# Side-chain swaps in a minibinder against a cyclic nucleotide-binding protein

The target was a cyclic nucleotide-binding domain-containing protein from a Rhodospirillaceae bacterium, possibly represented here by a single domain. The site combined a largely hydrophobic helical surface with a neighbouring patch of strands and loops.

Target sequence: MDMEQKSYSGGEIIFSEGDDGDSAFLVASGAVEISMMSEKGKEVLGTIKQGQMFGEMALISDKPRSATAAAASDTICILVPQIVFDSELKGSSALMQSLVINLIGHIRSLMGQLDDARKVPDVIFHRPTDHKTYTRDD

Starting binder, 89 residues: SEVEKFNQIMRVAERQLIEMVASGKITKFQAVQKLKNAGLILIAFVAAGLSIASFSDEVVDESVRILTETPDPLEAERLFFEYAKRFSN

Here is the predicted structure of the unmutated complex.
Amino acid sequence: MDMEQKSYSGGEIIFSEGDDGDSAFLVASGAVEISMMSEKGKEVLGTIKQGQMFGEMALISDKPRSATAAAASDTICILVPQIVFDSELKGSSALMQSLVINLIGHIRSLMGQLDDARKVPDVIFHRPTDHKTYTRDD
Amino acid sequence: SEVEKFNQIMRVAERQLIEMVASGKITKFQAVQKLKNAGLILIAFVAAGLSIASFSDEVVDESVRILTETPDPLEAERLFFEYAKRFSN
């Protein structure tokens, strides 16, 4: 299998906001903090735990990383390059291909519906920093 | 079909997550993470040879509750498999 494991020490940057990326990551052990920079400094968006993926937008688009990912503790990730993902998907059953394609569609749909609540410009113009407009319960 | 039921579960989950964001229970980031995790758990369930095609509306609703309201993603997977496998035909 062409998927690589990588180890990270706590505090180590896995990728930074604005980086080009062509891989998703699966947390095999440990945890990953997702953050971005706002006018008031670093804003922690949440934590990716063991068994979860992050950076998956690289599997469905070529847009730069929208956030910074850093190991919250000693962490092992499995890397999933877009090229490997596409190859494995083409080799899977028609049922699995349909489920994965539909999953991607549902994620885009949710992001789009949440975008109506995000009509205020984010990283380019300004970021909503009002605590009442965010739940910071991570 | 498996695909039709998958889409039903995911649409119900999307509505629930949007409501949870609107009520301040979770952030937009958390909602997207929960939907991704829910979809991957469903795919893993089907990949393990278990079927969702015959899930009733009640089973769909309870599945969505487990997948969206369980804070820990590994526990969500464990609870979903424990609950849902008995309805696999």

The binder's first two helices lay against the target's helical stretch from Leu95 to Leu114. Its second helix also reached the target's strands and Glu56, while its fourth touched the region around the target's Gln52.

All structures were computed, and every effect on binding was inferred from the scoring of those models rather than measured. Each trial was built on, and compared with, the best design so far, called the incumbent. Residues belong to the binder unless identified as the target's.

## Trial 1: Trp6, Lys14, Met31 and Tyr32

With tryptophan in place of Phe6, lysine in place of Glu14, methionine in place of Ala31 and tyrosine in place of Val32, the design ranked better and became the incumbent. Valine had packed only against the target's Met111. Tyrosine spanned the target's Ile107, Leu110, Met111 and Leu114 and hydrogen-bonded to its Glu56, as suits a greasy ring with a polar tip. Trp6 added the target's His106 to its contacts, and Lys36 gained a hydrogen bond to the backbone of the target's Met53. Lys14 gave up the glutamate's hydrogen bonds, and Met31 made only glancing contact. The aromatic residues plausibly drove the gain, although neither was isolated.

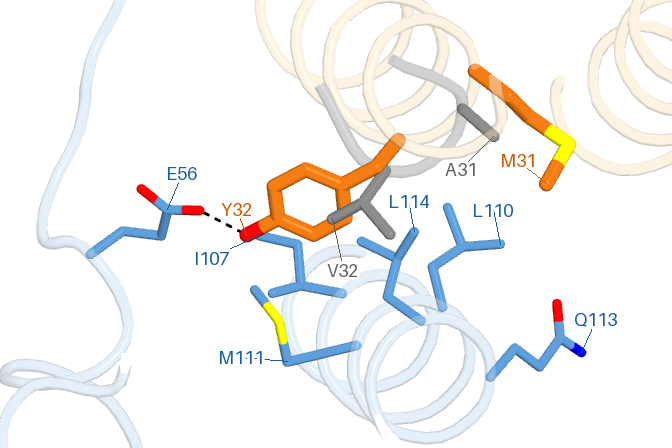
Tyrosine in place of Val32 and methionine in place of Ala31, with old side chains gray, new ones orange, and target residues including Glu56, Leu110 and Met111 blue. In every panel, a dashed line is a polar contact in that particular model; only those that persist from model to model count as bonds in the text.

## Trial 2: Phe6, Val32, Met33 and Arg44

Phenylalanine in place of Trp6, valine in place of Tyr32, methionine in place of Gln33 and arginine in place of Ala44 together scored below the incumbent. Position 32 shrank to a contact with the target's Leu110, and position 6 lost the target's His106. Met33 packed against the target's Ile48, whereas Arg44 found no steady partner. The reduced aromatic coverage probably outweighed the new packing.

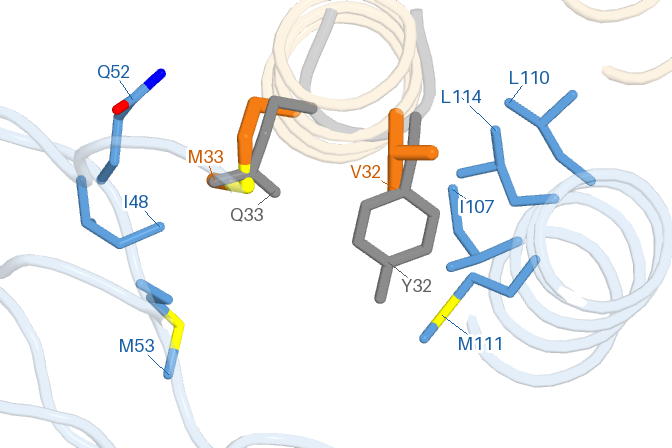
Valine in place of Tyr32 and methionine in place of Gln33, near the target's Ile48, Gln52 and Leu110.

## Trial 3: Asn6 and Leu29

Asparagine in place of Trp6, with leucine in place of Phe29, was expected to reduce affinity sharply. Phe29 had covered the target's strands at Ile34, Leu45, Gly46 and Ile48, but leucine made no lasting contact. The small, polar Asn6 retained only the target's Leu99. The binder shifted position, suggesting that one or both rings had anchored it.

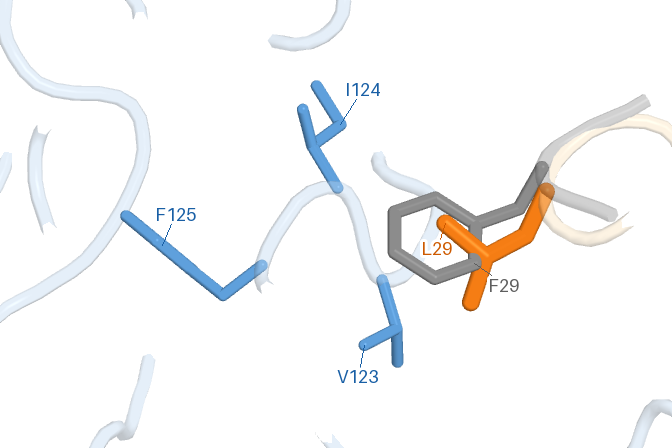
Leucine in place of Phe29, with the old binder laid onto the new pose and the target's Val123, Ile124 and Phe125 drawn.

## Trial 4: Ala35 and Arg43

The variant with alanine in place of Leu35 and arginine in place of Ile43 ranked far lower. It could not be placed reliably on the target. Ile43 had rested among the target's Leu99, Val100 and Leu103, where a charge would be costly to bury, and Leu35 had packed against the target's Leu110. Either swap could have been responsible.

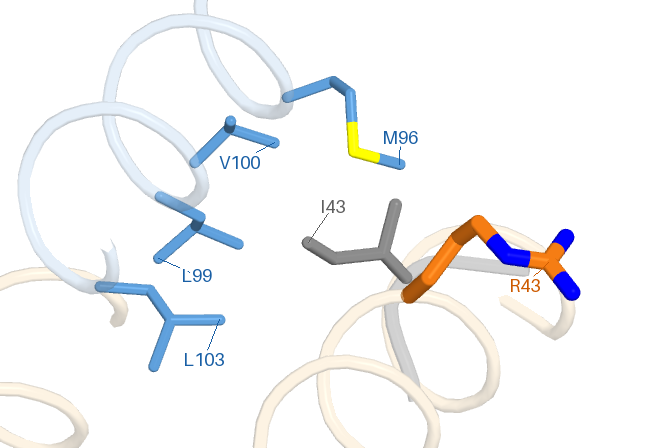
Arginine in place of Ile43, beside the target's Met96, Leu99, Val100 and Leu103.

## Trial 5: Val35

Valine in place of Leu35 was expected to help, and was carried forward. The shorter side chain still reached the target's Leu110. Lys14 now packed against and hydrogen-bonded to the target's His106, and Ile43 gained the target's Met96, although a few contacts lapsed, including that of Trp6 with the same histidine. Trimming position 35 may have let its neighbours settle more favorably.

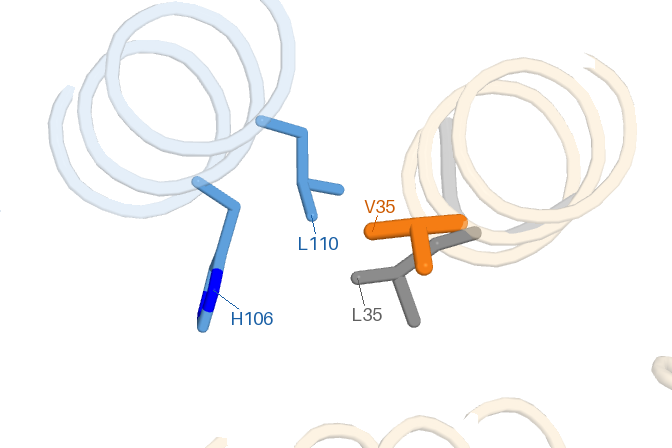
Valine in place of Leu35, with the target's His106 and Leu110.

## Trial 6: Lys2, Ile14, Asp32 and Pro47

Lysine in place of Glu2, isoleucine in place of Lys14, aspartate in place of Tyr32 and proline in place of Ala47 ranked far worse as a set. No dependable complex emerged. Aspartate would bring a negative charge to a hydrophobic patch beside the target's acidic Glu56, isoleucine could not keep the lysine's hydrogen bond, and proline tends to disrupt helices. Their shares of the loss could not be separated.

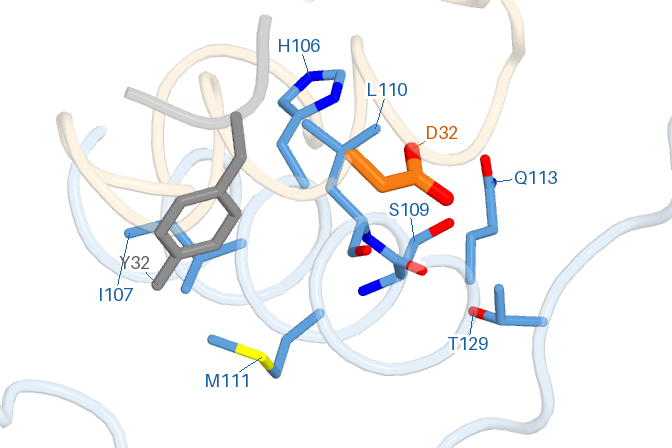
Aspartate in place of Tyr32, with the variant laid onto the earlier design's pose near the target's Ile107, Leu110 and Met111.

## Trial 7: Glu33 and Asp74

Glutamate in place of Gln33 and aspartate in place of Leu74 were expected to hurt considerably. Gln33 had hydrogen-bonded to the backbone of the target's Thr47. Glutamate, lacking the amide donor, instead sat near the like charge of the target's Glu56. Asp74 lost the leucine's packing against the target's Gln50 and Gly51. Both repulsion and lost packing probably contributed.

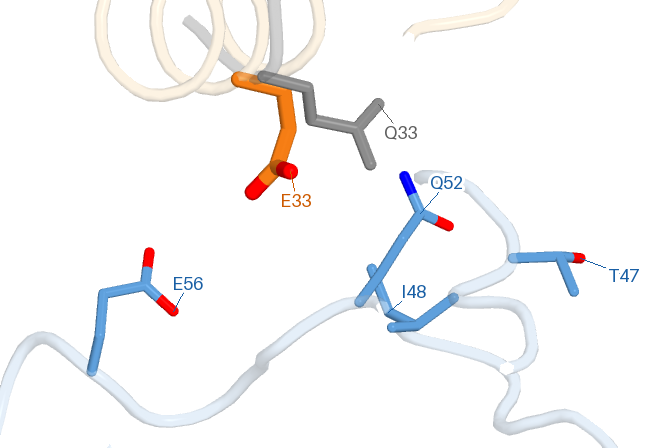
Glutamate in place of Gln33, with the target's Thr47, Ile48, Gln52 and Glu56.

## Trial 8: Thr72

With threonine in place of Asp72, the design scored far below the incumbent. This loop aspartate had only brushed the target's Lys49, and threonine had no steady contact. A charge attraction may have been lost, but the contacts did not account for so large a drop.

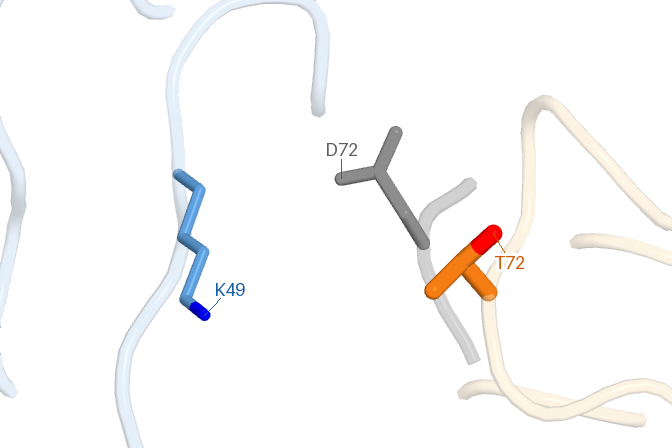
Threonine in place of Asp72, with the target's Lys49.

## Trial 9: Ser3, Glu28, Phe32 and His46

Serine in place of Val3, glutamate in place of Lys28, phenylalanine in place of Tyr32 and histidine in place of Val46 produced a much lower ranking. The binder's placement became uncertain. Phenylalanine lacked the hydroxyl that had bonded to the target's Glu56, and histidine put a bulkier, polar ring where valine had met the target's Leu95, Met96 and Leu99. These were plausible causes, but neither was tested alone.

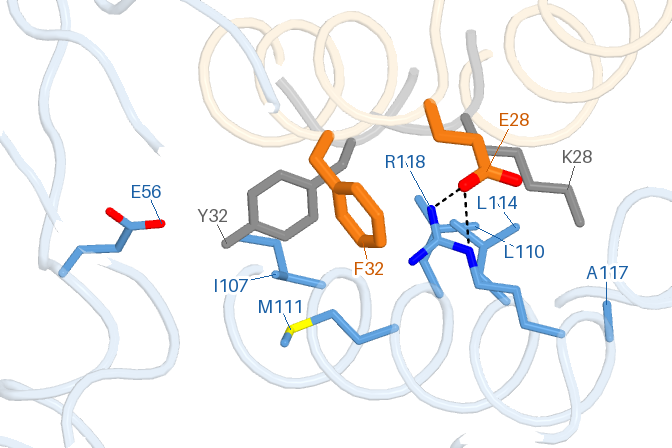
Phenylalanine in place of Tyr32 and glutamate in place of Lys28, near the target's Glu56, Leu114 and Arg118.

## Trial 10: Phe6, Glu14, Val32 and Leu35

Restoring phenylalanine in place of Trp6, glutamate in place of Lys14, valine in place of Tyr32 and leucine in place of Val35 was expected to reduce affinity. Glu14 hydrogen-bonded to the target's Gln113, but Trp6's bond to the target's Asn102 disappeared, as did most packing at position 32. As in the second trial, removing Trp6 and Tyr32 also cost Lys36 its backbone hydrogen bond, hinting that one or both supported it indirectly.

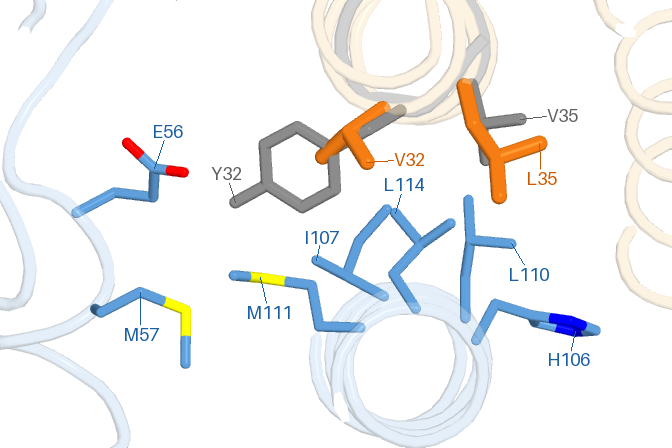
Valine in place of Tyr32 and leucine in place of Val35, with the target's Glu56, Ile107 and Leu110.

## Trial 11: Phe35

Phenylalanine in place of Val35 ranked worse. The ring packed against the target's His106 as well as its Leu110, but Lys14 lost its hold on that histidine. Since leucine had also ranked below valine and lacked the same lysine contact, bulk here seemed to interfere with a neighbouring interaction.

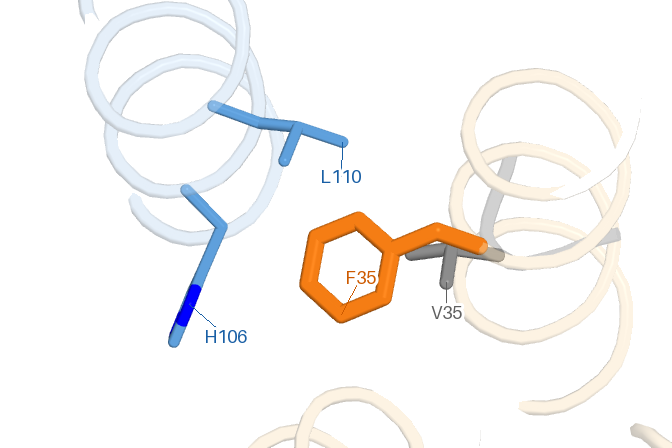
Phenylalanine in place of Val35, against the target's His106 and Leu110.

## Trial 12: Arg33

Arginine in place of Gln33 was expected to hurt substantially. It exchanged the hydrogen bond to the target's Thr47 backbone for one to the target's Gln52. Meanwhile, Phe29 lost packing against the target's Ile34, and Tyr32 against the target's Glu56 and Leu110. The long, charged side chain may have unsettled both rings.

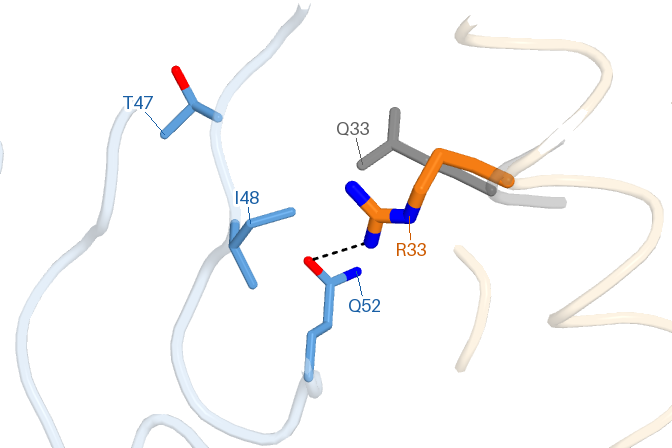
Arginine in place of Gln33, with the target's Thr47, Ile48 and Gln52.

## Trial 13: Leu28 and Glu30

Leucine in place of Lys28, with glutamate in place of Gln30, scored above the incumbent and replaced it. Lysine had merely grazed the target's Leu114 and Ala117, whereas leucine packed against the target's Gln113 and Leu114. It also removed a positive charge that, in the starting design, had lain near the target's Arg118. Position 30 had no steady contact before or after, making leucine the likelier contributor, though this remained an inference.

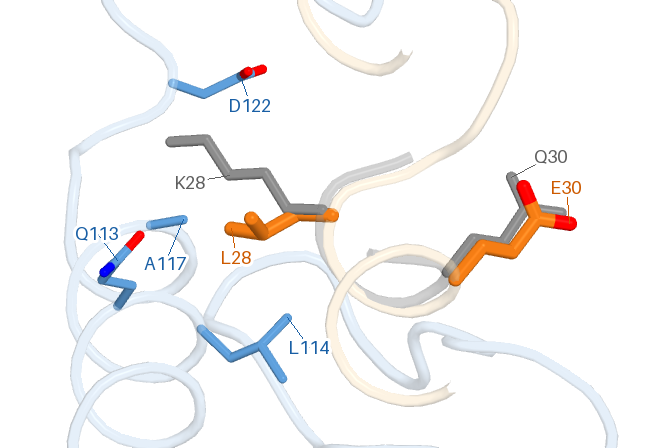
Leucine in place of Lys28 and glutamate in place of Gln30, with the target's Gln113, Leu114, Ala117 and Asp122.

## Trial 14: Leu29 and Tyr33

A design carrying leucine in place of Phe29 and tyrosine in place of Gln33 ranked far lower. The model gave no trustworthy arrangement of the two chains. Phe29 had bridged the target's strands and its helical Leu114, a span perhaps too wide for leucine. Tyrosine may also have crowded a position where glutamine had made only light contact.

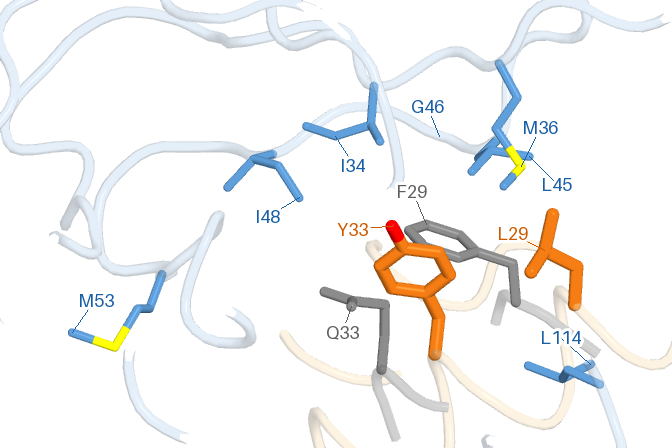
Leucine in place of Phe29 and tyrosine in place of Gln33, near the target's Ile34, Leu45, Ile48 and Leu114.

## Trial 15: Phe31

Phenylalanine in place of Met31 was expected to reduce affinity markedly. It packed against the target's Leu110, which methionine had scarcely reached, but Leu28 lost the target's Gln113 and Phe29 the target's Leu114. The rigid ring may have propped this end of the helix away from the surface.

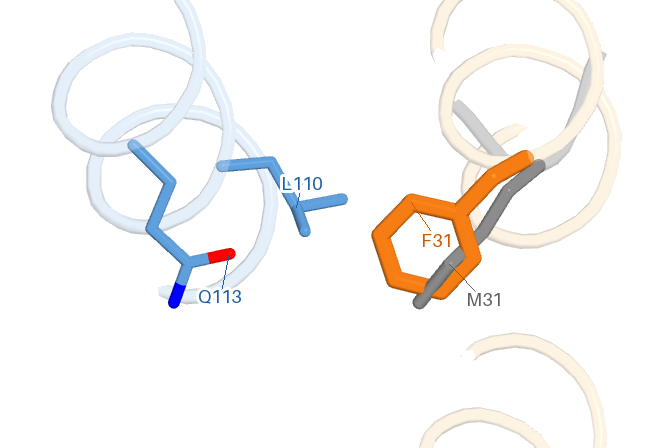
Phenylalanine in place of Met31, beside the target's Leu110 and Gln113.

## Trial 16: Gln2, Ile10, Gln32 and Met73

Glutamine in place of Glu2, isoleucine in place of Met10, glutamine in place of Tyr32 and methionine in place of Pro73 scored far below the incumbent. No binding mode was predicted with confidence. Glutamine could form hydrogen bonds but would hardly match the tyrosine's hydrophobic coverage. The swaps also altered residues that had packed against the target's Leu95, His106, Lys49 and Gln52, leaving the cause unresolved.

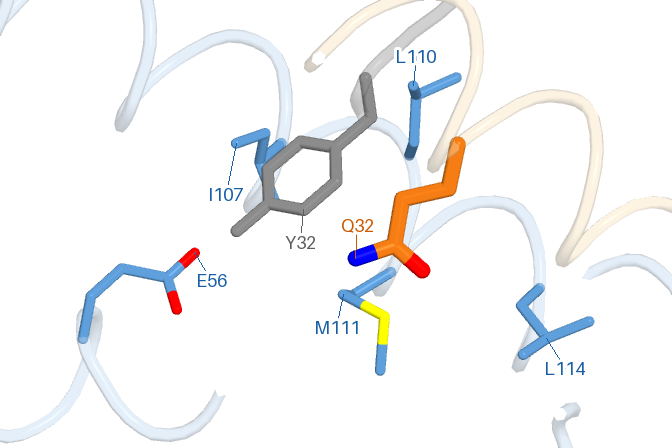
Glutamine in place of Tyr32, with the target's Glu56, Ile107, Leu110, Met111 and Leu114.

## Trial 17: Tyr14, Val29, Phe35 and Ala74

Tyrosine in place of Lys14, valine in place of Phe29, phenylalanine in place of Val35 and alanine in place of Leu74 ranked far worse. The binder again had no reliable position. The swaps shrank two side chains that had packed around the target's strands and enlarged two beside its His106. Only Phe35 had been tested alone, and its smaller penalty suggested that the others added to the loss.

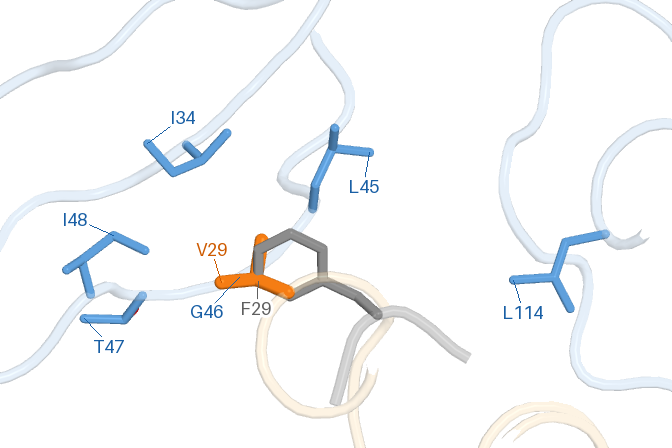
Valine in place of Phe29, near the target's Ile34, Leu45, Gly46 and Ile48.

## What the target asked of a binder

The best design came from trial 13. It carried Trp6, Lys14, Leu28, Glu30, Met31, Tyr32 and Val35, ranked far above the starting binder, and had a confidently predicted interface.

Final binder: SEVEKWNQIMRVAKRQLIEMVASGKITLFEMYQKVKNAGLILIAFVAAGLSIASFSDEVVDESVRILTETPDPLEAERLFFEYAKRFSN

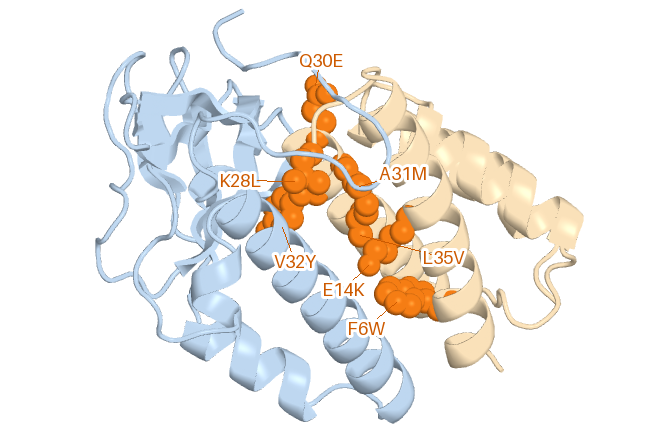
The whole final complex, with the target pale blue, the binder pale orange and side chains that differ from the start as orange spheres.

The predictions favored large aromatic residues at three positions: Trp6 over the target's Leu99, Asn102, Leu103 and His106; Phe29 across the target's strands; and Tyr32 on the target's Ile107 to Leu114 surface, with its hydroxyl at Glu56. This evidence came from combined swaps, so their individual worth remained uncertain.

Around these rings, the preferred models had aliphatic side chains at 28, 40, 43 and 46, a compact valine at 35, and the flexible Met10 and Lys14 against the target's His106. Lys36, never varied, formed a salt bridge with the target's Glu56. Keeping the neutral Gln33 and the acidic Asp72 was also favored, as was retaining Pro73 and Leu74, though those two were changed only alongside others.

The predictions argued against phenylalanine at 31 or 35 and arginine at 33, and, less directly, against smaller residues at 29 or 32, charge at 43, and acidic side chains near the target's Glu56. An added contact was a poor bargain when neighbouring residues lost theirs.